# Designing a nanobody against a cupin domain

The target is a cupin domain-containing protein from Bacteroidota.

Target sequence: MISKKIIYGCEGRGDAGIPYLTRYTLIQRKTWQLCLHVFHRSDHPDFHDHPWNFWTLVLWRGYIERLPGGKSRRIWPGMLLYRPATHAHWVQLHPIYDRNTQDRAKIGKRLGERTAVTLCLMGRRRRVWGFFTEGSWVTWYNYFIKKGCL

Starting nanobody, numbered sequentially like the target: QVQLQESGGGLVQAGGSLRLSCAASGGISDNYLTGWFRQAPGKEREFVAASDGLSGSTYYADSVRGRFTISRDNAKNTVYLEMNSLKPEDTAVYYCAAADEYGSYPYLPSSDLFWGQGTQVTVSS

Computed backbone of the complex, before any changes:
């Protein structure tokens, strides 16, 4: 059975009630899961890793994958990517700018972000994931406690 | 939807022991990371221990390592926290929590994290 979940922000980050990601779980098994992800906003720019190894097939619009060390990659629709659980990144959606205004103060003004859609195949859960902040790795639960989100 | 109910809290003297239980209605999937958090008055919530249902791995805060033991009984949909050598600084409301980490990734746990109502543990000197 297909299930739907909307993942929101939190009050400690200032984005409570704002959708971040819609997940459709298409197939769920004990050791793997296939999901369709609709990204409404970029990840928070703290790098995170993952609890499982995964494949991502980019279906719509694509995104910029931000990497430690100031590196980035442009990820296009149709690309199929494998990432190990220890892969650290954050996903940045492409910005939308105001290009049609007659108001000179609004030329180039950022209006939002372009929705991206991916298909994600996740392997078995093999570790607790977390965030890289202030020069160290912090579990997701301690990170969110510190942010005031738990 | 998973609902969690803690039990086993109470008053105990320093050096004593307690066993907390967390019963889950609706079942605990092996995919859940389940565990315990605590909050003392006037302090921020603190991670205590977690158990990974698939791997059997356990995780502990440094303040409790060696004194507390987390375990699971999947047949009973129950997670236990055995607390030994209790100290007054262990006094807190203890909350059971469960996270579907497939659902929590990559962002926020709030819609994918289920909390119990808490059970008071008081350690007297």
């Amino acid at each position: 059975m297909i299930s739907k979940k909307i993942i929101y922000g939190c009050e400690g980050r200032g984005d409570a009630g704002i959708p971040y990601l819609t997940r459709y779980t298409l197939i769920q098994r004990k050791t793997w899961q296939l999901c369709l992800h609709v990204f409404h906003r970029s990840d928070h720019p703290d790098f995170h890793d993952h609890p499982w190894n995964f494949w991502t097939l980019v279906l719509w619009r694509g995104y910029i994958e931000r990497l430690p060390g100031g590196k980035s990659r442009r990820i296009w629709p149709g690309m199929l990517l494998y990432r190990p659980a220890t892969h650290a990144h954050w996903v940045q959606l492409h910005p939308i700018y105001d290009r049609n205004t007659q108001d000179r103060a609004k030329i180039g003004k950022r209006l939002g972000e372009r929705t991206a859609v991916t298909l994600c195949l996740m392997g078995r859960r093999r570790r607790v994931w977390g965030f890289f902040t202030e020069g160290s790795w912090v579990t997701w639960y301690n990170y969110f406690i510190k942010k005031g989100c738990l | 939807q998973v609902q969690l109910q803690e039990s086993g809290g109470g008053l105990v003297q320093a050096g004593g022991s307690l066993r907390l239980s967390c019963a889950a209605s609706g079942g605990i999937s092996d995919n859940y990371l389940t565990g315990w958090f605590r909050q003392a008055p006037g302090k921020e919530r603190e991670f205590v221990a977690a158990s990974d249902g698939l791997s059997g791995s356990t995780y502990y805060a440094d303040s409790v390592r060696g004194r507390f033991t987390i375990s699971r009984d999947n047949a009973k949909n129950t997670v236990y926290l055995e607390m030994n050598s209790l100290k007054p600084e262990d006094t807190a409301v203890y909350y059971c929590a469960a996270a579907d980490e497939y659902g929590s990734y990559p962002y926020l746990p709030s819609s994918d994290l289920f909390w119990g109502q808490g059970t008071q543990v008081t350690v007297s000197s």

All structures and binding outcomes here are computed predictions, not measurements.

## CDR3 and its CDR2 neighbours

Round 1 makes the replacements A99Y and P109S in the binder's CDR3, and predicted binding is much stronger. Y99 meets target W140 as alanine did, but offers a broad aromatic face. S109 leaves the proline's site among target W140, F144 and L150 to lie against C10, while binder S104 gains a hydrogen bond to target W129. Better aromatic packing or a freer loop could be responsible. This design becomes the parent for further replacements.

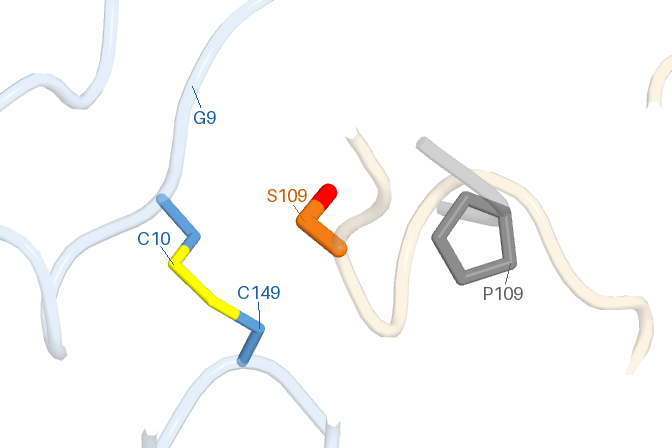
P109S near target G9, C10 and C149, with the old binder laid onto the new pose, the old side chain gray, the new one orange and target residues blue. Each close-up shows one of several predicted models, with close polar atoms joined by dashes; the description keeps to bonds found in a majority of the models.

Round 2 combines Y59L in CDR2 with P106H in CDR3 and underperforms badly in silico. L59 trades target V128 for Y141. H106 hydrogen-bonds to target H48 and keeps the proline's contacts with Y20 and D43, but loses F131. Proline's rigidity may matter more than the added bond. The parent stays.

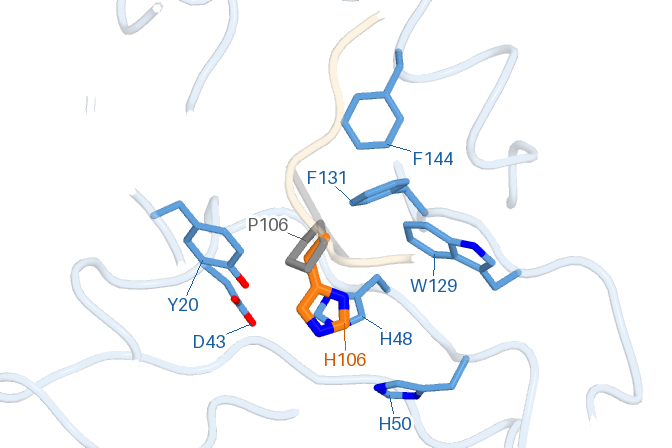
P106H among target Y20, D43, H48 and F131.

In round 3, L54W in CDR2 and L108Y in CDR3 are predicted to impair binding. W54 reaches target R125, which leucine only grazed. Y108 keeps target W140, F144 and L150 and adds a hydrogen bond to the C149 backbone. However, binder D52 loses its salt bridge to target R125, suggesting that the extra bulk disturbs existing pairings. Neither is kept.

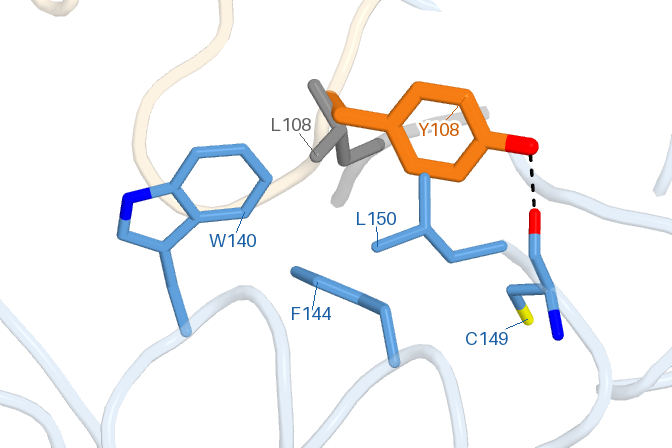
L108Y beside target W140, F144, C149 and L150.

Round 4 introduces Y102W and Y105T in CDR3, and the result outperforms the parent in silico. W102 gives up the tyrosine's hydrogen bonds to the target backbone but lies against T31, W32, Q33, W52, M122 and G123, a site that plausibly suits a larger ring. T105 retains target I7 and Y20 while releasing L21, R23 and H37. Either change could supply the gain, and both enter the new parent.

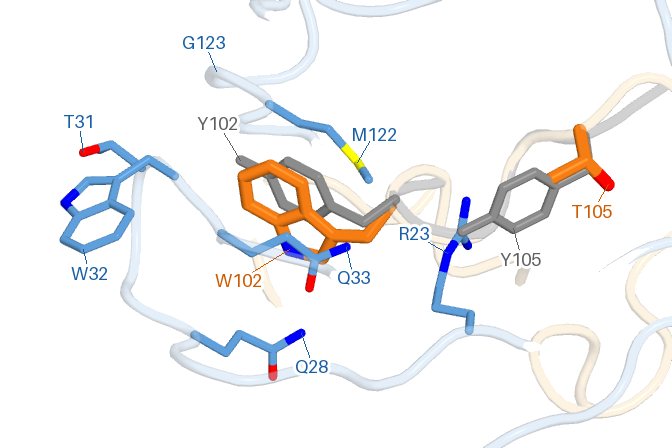
Y102W and Y105T, with target R23, W32, Q33 and M122.

## The loops facing target P51 and R125

Round 5 pairs E101G with S104L in CDR3, a combination predicted to be neutral. Glycine forfeits the glutamate's salt bridge to target R125 and hydrogen bond to W140. L104 loses the serine's hydrogen bond to target W129, but still touches P51 and W129 and now reaches W140. Either the lost bonds are worth little or hydrophobic contact compensates. The parent is unchanged.

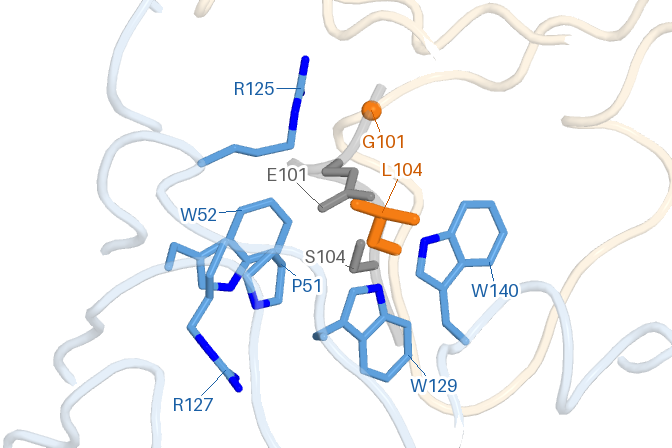
S104L and E101G near target P51, R125, W129 and W140.

With N31P in CDR1 and E101P in CDR3, round 6 gives far weaker predicted binding. P31 loses the asparagine's hydrogen bond to the target R125 backbone, and P101 cannot form the salt bridge to that arginine. Since round 5 tolerates losing this bridge, the loss of N31 or proline's backbone constraints are likelier causes. Both are discarded.

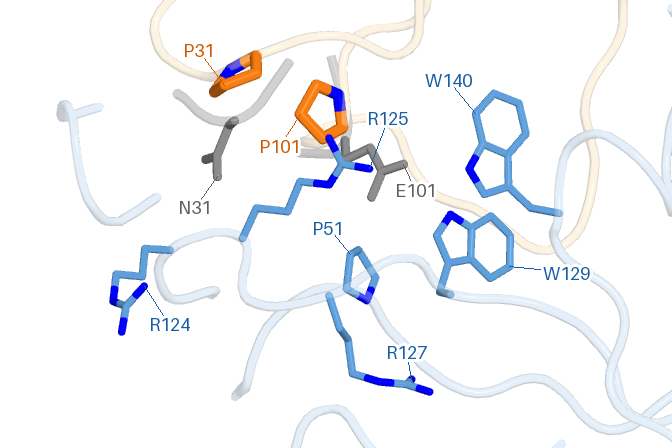
E101P and N31P near target P51, R125 and W140.

The CDR3 replacements of round 7, Y99H and S104G, are predicted to be strongly deleterious. H99 has no stable partner, whereas tyrosine rested on target W140. G104 merely brushes target P51 and W129 and loses the hydrogen bond to the latter. Leucine is tolerated at 104 without that bond, so lost packing is the more plausible problem. The parent stands.

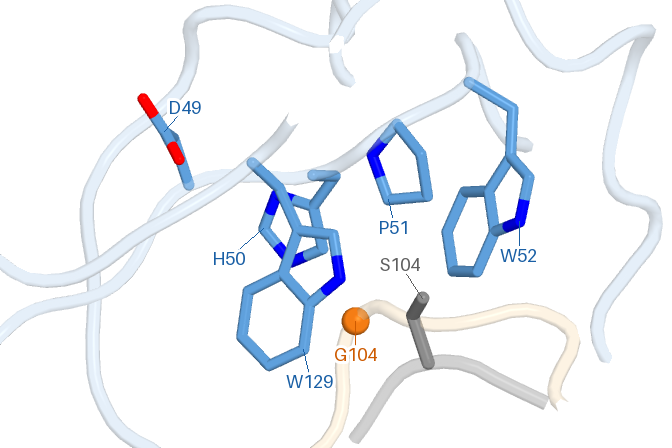
S104G beside target P51, W52 and W129.

## Framing the interface: CDR1, CDR2 and the far end of CDR3

Round 8 tries Y59L with L108N, and predicted binding falls sharply. L59 again moves from target V128 to Y141. N108 abandons target W140, F144 and L150 to hydrogen-bond with the backbone of Y8 and G9. A polar amide seems a poor substitute at that hydrophobic patch, although Y59L may share the cost. Neither carries forward.

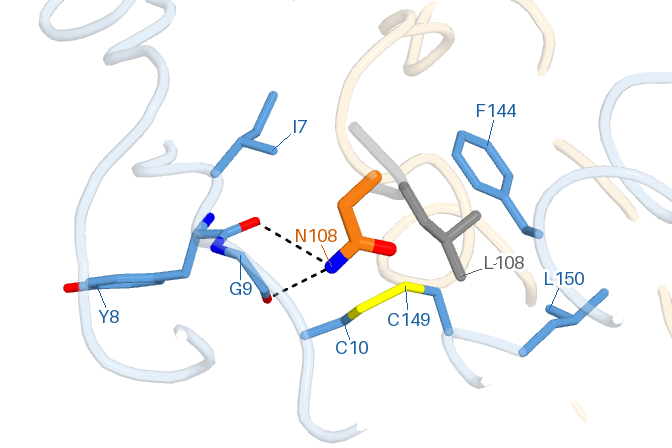
L108N with target Y8, G9, F144 and L150.

Y59V and Y107F, in round 9, greatly underperform the parent in silico. V59 loses target V128 and scarcely reaches Y141. In CDR3, Y107 lay along target G9, Y20, R41 and D43 and hydrogen-bonded to the S42 backbone. Phenylalanine loses that bond and shifts to I7, Y20 and L21, suggesting that the hydroxyl positions the ring. The parent is retained.

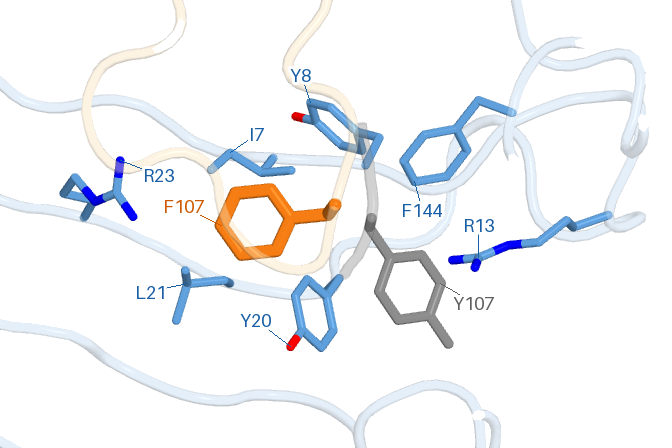
Y107F among target I7, Y20 and L21.

Round 10 makes E101G and Y107E, which are predicted to impair binding severely. G101 again gives up the bridge to target R125. E107 keeps target Y20 and forms a salt bridge with R13, but sits near the like-charged D15 and loses the S42 bond. Given round 5, position 107 is the likelier source of the loss. The pair is dropped.

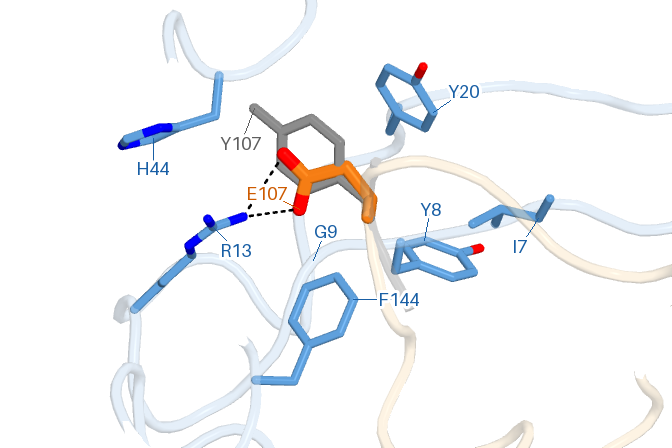
Y107E near target R13, Y20 and H44.

For round 11, Y59A and T105F, predicted binding is much weaker. The parent's Y59 touches target V128 and its T105 touches I7 and Y20, but the variant cannot be placed reliably, so contacts offer no explanation. The parent stays.

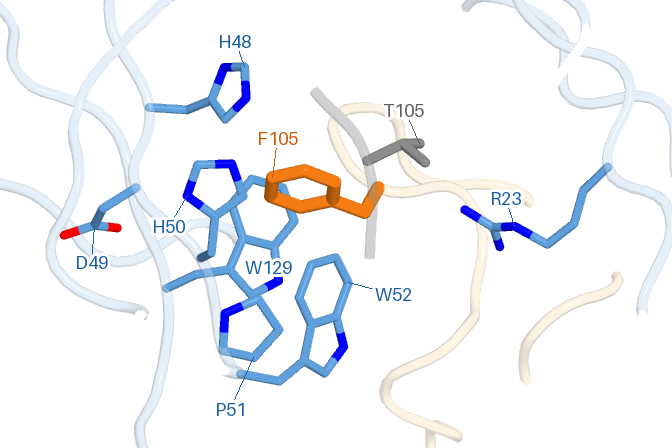
T105F with target R23, H48, P51 and W129.

Round 12 brings N31A and S109G, predicted to be highly deleterious. A31 hydrogen-bonds to target R125 through its own backbone but lacks the asparagine's packing. G109 loses target I7, the serine's partner in this parent. Binder L33 also parts from target V128, W140 and Y141, so the smaller residues may let the loops shift. Neither is adopted.

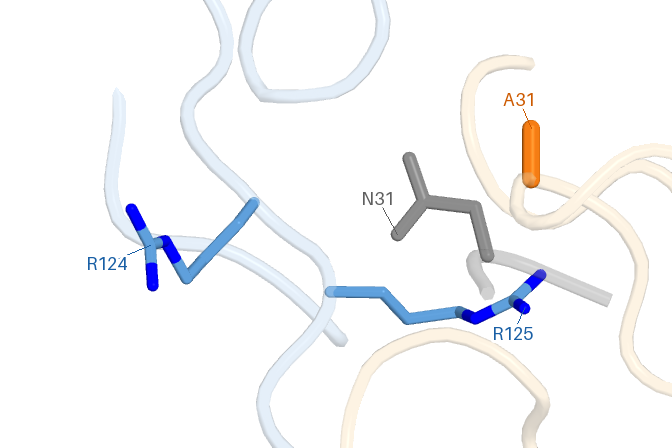
N31A beside target R124 and R125.

In round 13, Y59I and L108V leave predicted binding about the same. I59 loses target V128 and only skims N142, so the V128 contact appears dispensable, and position 59 need not explain the earlier losses. V108 releases target L150 but keeps W140 and F144, apparently preserving the important hydrophobic contact. The parent is unchanged.

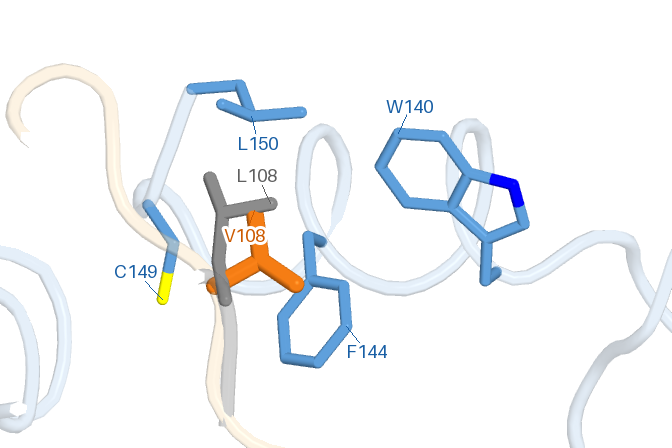
L108V against target W140, F144 and L150.

Round 14 changes CDR3 with T105H and D112S, and the design underperforms markedly in silico. H105 touches target I7 and Y20 just as threonine does, while S112 loses the aspartate's salt bridge to target K5. The missing charge pair is the visible cost, though a larger residue at 105 may contribute. Both are set aside.

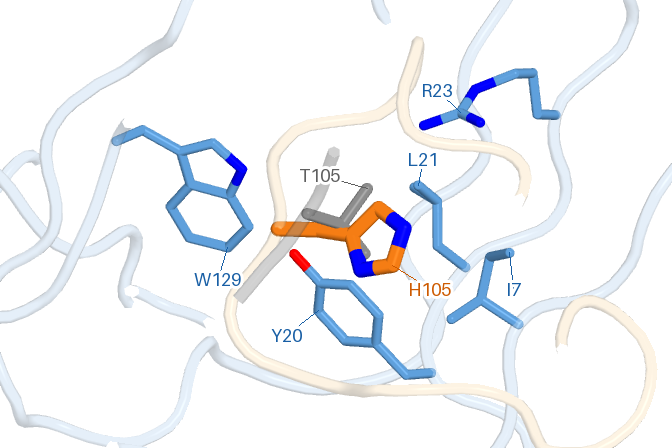
T105H near target I7, Y20 and L21.

## The middle of CDR3

L54I and W102D make up round 15, and predicted binding is far weaker. Like leucine, I54 hardly engages the target. D102 keeps a backbone hydrogen bond to target R23 but loses all the tryptophan's packing, including W32, W52 and M122. Emptying this site is the probable cause, and the parent stands.

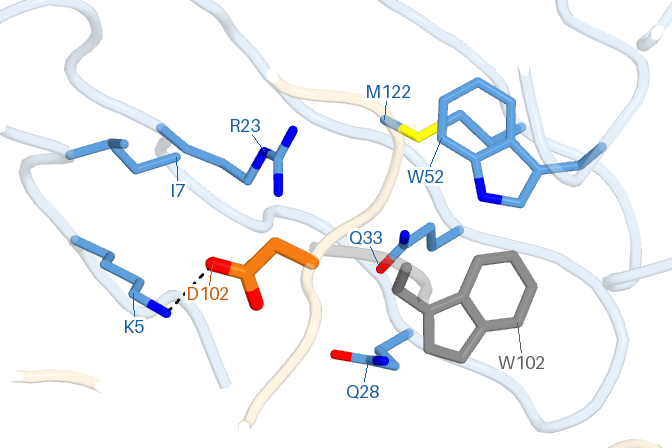
W102D among target R23, Q33, W52 and M122.

Round 16 joins E101G to Y107R and is predicted to impair binding. G101 loses the bridge to target R125. R107 preserves contact with target Y20 and R41 and the S42 bond, and pairs with D15, but approaches the positive R13 and R41. The loss is milder than in round 10, which differs only at 107, perhaps because arginine mimics more of tyrosine's contacts. The parent stays.

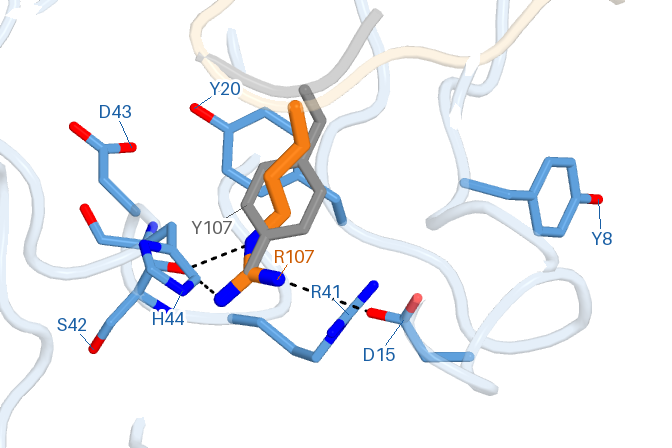
R107, from Y107R, near target D15, Y20, R41 and S42.

In round 17, S104P and S109N weaken predicted binding greatly. P104 touches target P51, W52 and W129 but loses the hydrogen bond to W129. N109 keeps target I7 and bonds to the I6 backbone. These contacts explain little, though proline may distort the loop. Neither is kept.

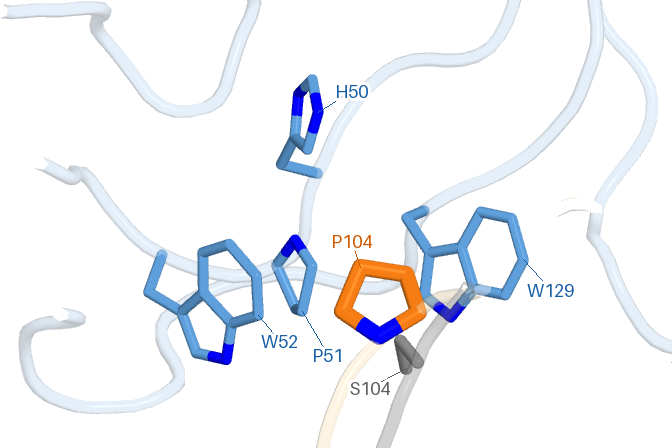
S104P beside target P51, W52 and W129.

Round 18 combines E101G with G103D, and the pair is predicted to improve binding. G101 again surrenders its bridge to target R125. Where G103 offered only a backbone hydrogen bond to target R23, D103 forms salt bridges with both K5 and R23. E101G brings no gain in its other pairings, so the new charge probably helps, although it is never tested alone. Both are kept.

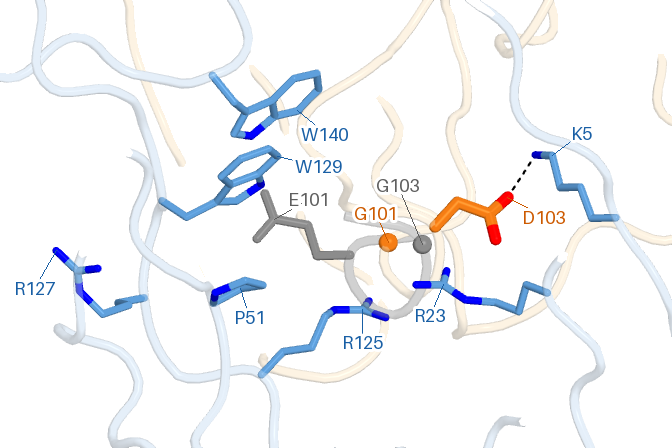
E101G and G103D, with target K5, R23 and R125.

## What this target wants

The round 18 design is the best overall, with a confidently modelled interface and much stronger predicted binding than the start. It carries A99Y, E101G, Y102W, G103D, Y105T and P109S.

Final sequence: QVQLQESGGGLVQAGGSLRLSCAASGGISDNYLTGWFRQAPGKEREFVAASDGLSGSTYYADSVRGRFTISRDNAKNTVYLEMNSLKPEDTAVYYCAAYDGWDSTPYLSSSDLFWGQGTQVTVSS

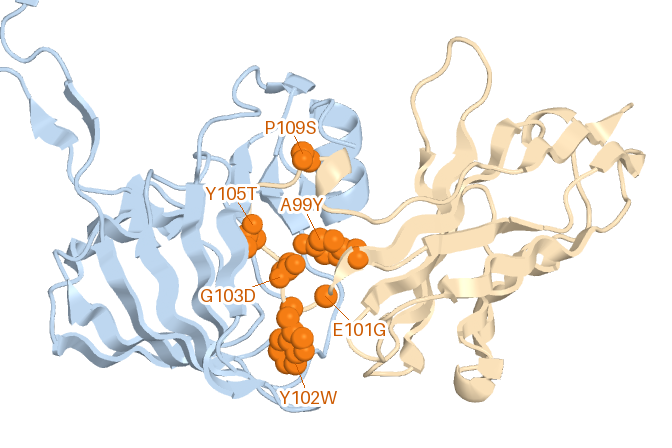
The final complex, with the target pale blue, the binder pale orange and side chains that differ from the start shown as orange spheres.

The predictions favor an interface carried by CDR3, though paired replacements make each assignment an inference. They favor tryptophan at binder 102 against target W32, W52 and M122, tyrosine at 99 against W140, and an aliphatic residue at 108 against W140 and F144. Position 107 does best as tyrosine, combining ring packing with a hydrogen bond to target S42, and 103 as aspartate, facing target K5 and R23.

Around these anchors, the preferred binder residues are serine or leucine at 104, threonine at 105, proline at 106, serine at 109 and asparagine at 31. Glycine is acceptable at 101, and isoleucine at 59 alongside V108.

The predictions argue against charge at 102 or 107, a polar or oversized residue at 108, new prolines at 31, 101 or 104, and glycine at 104 or 109. An added hydrogen bond or salt bridge is seldom predicted to pay when it costs established packing.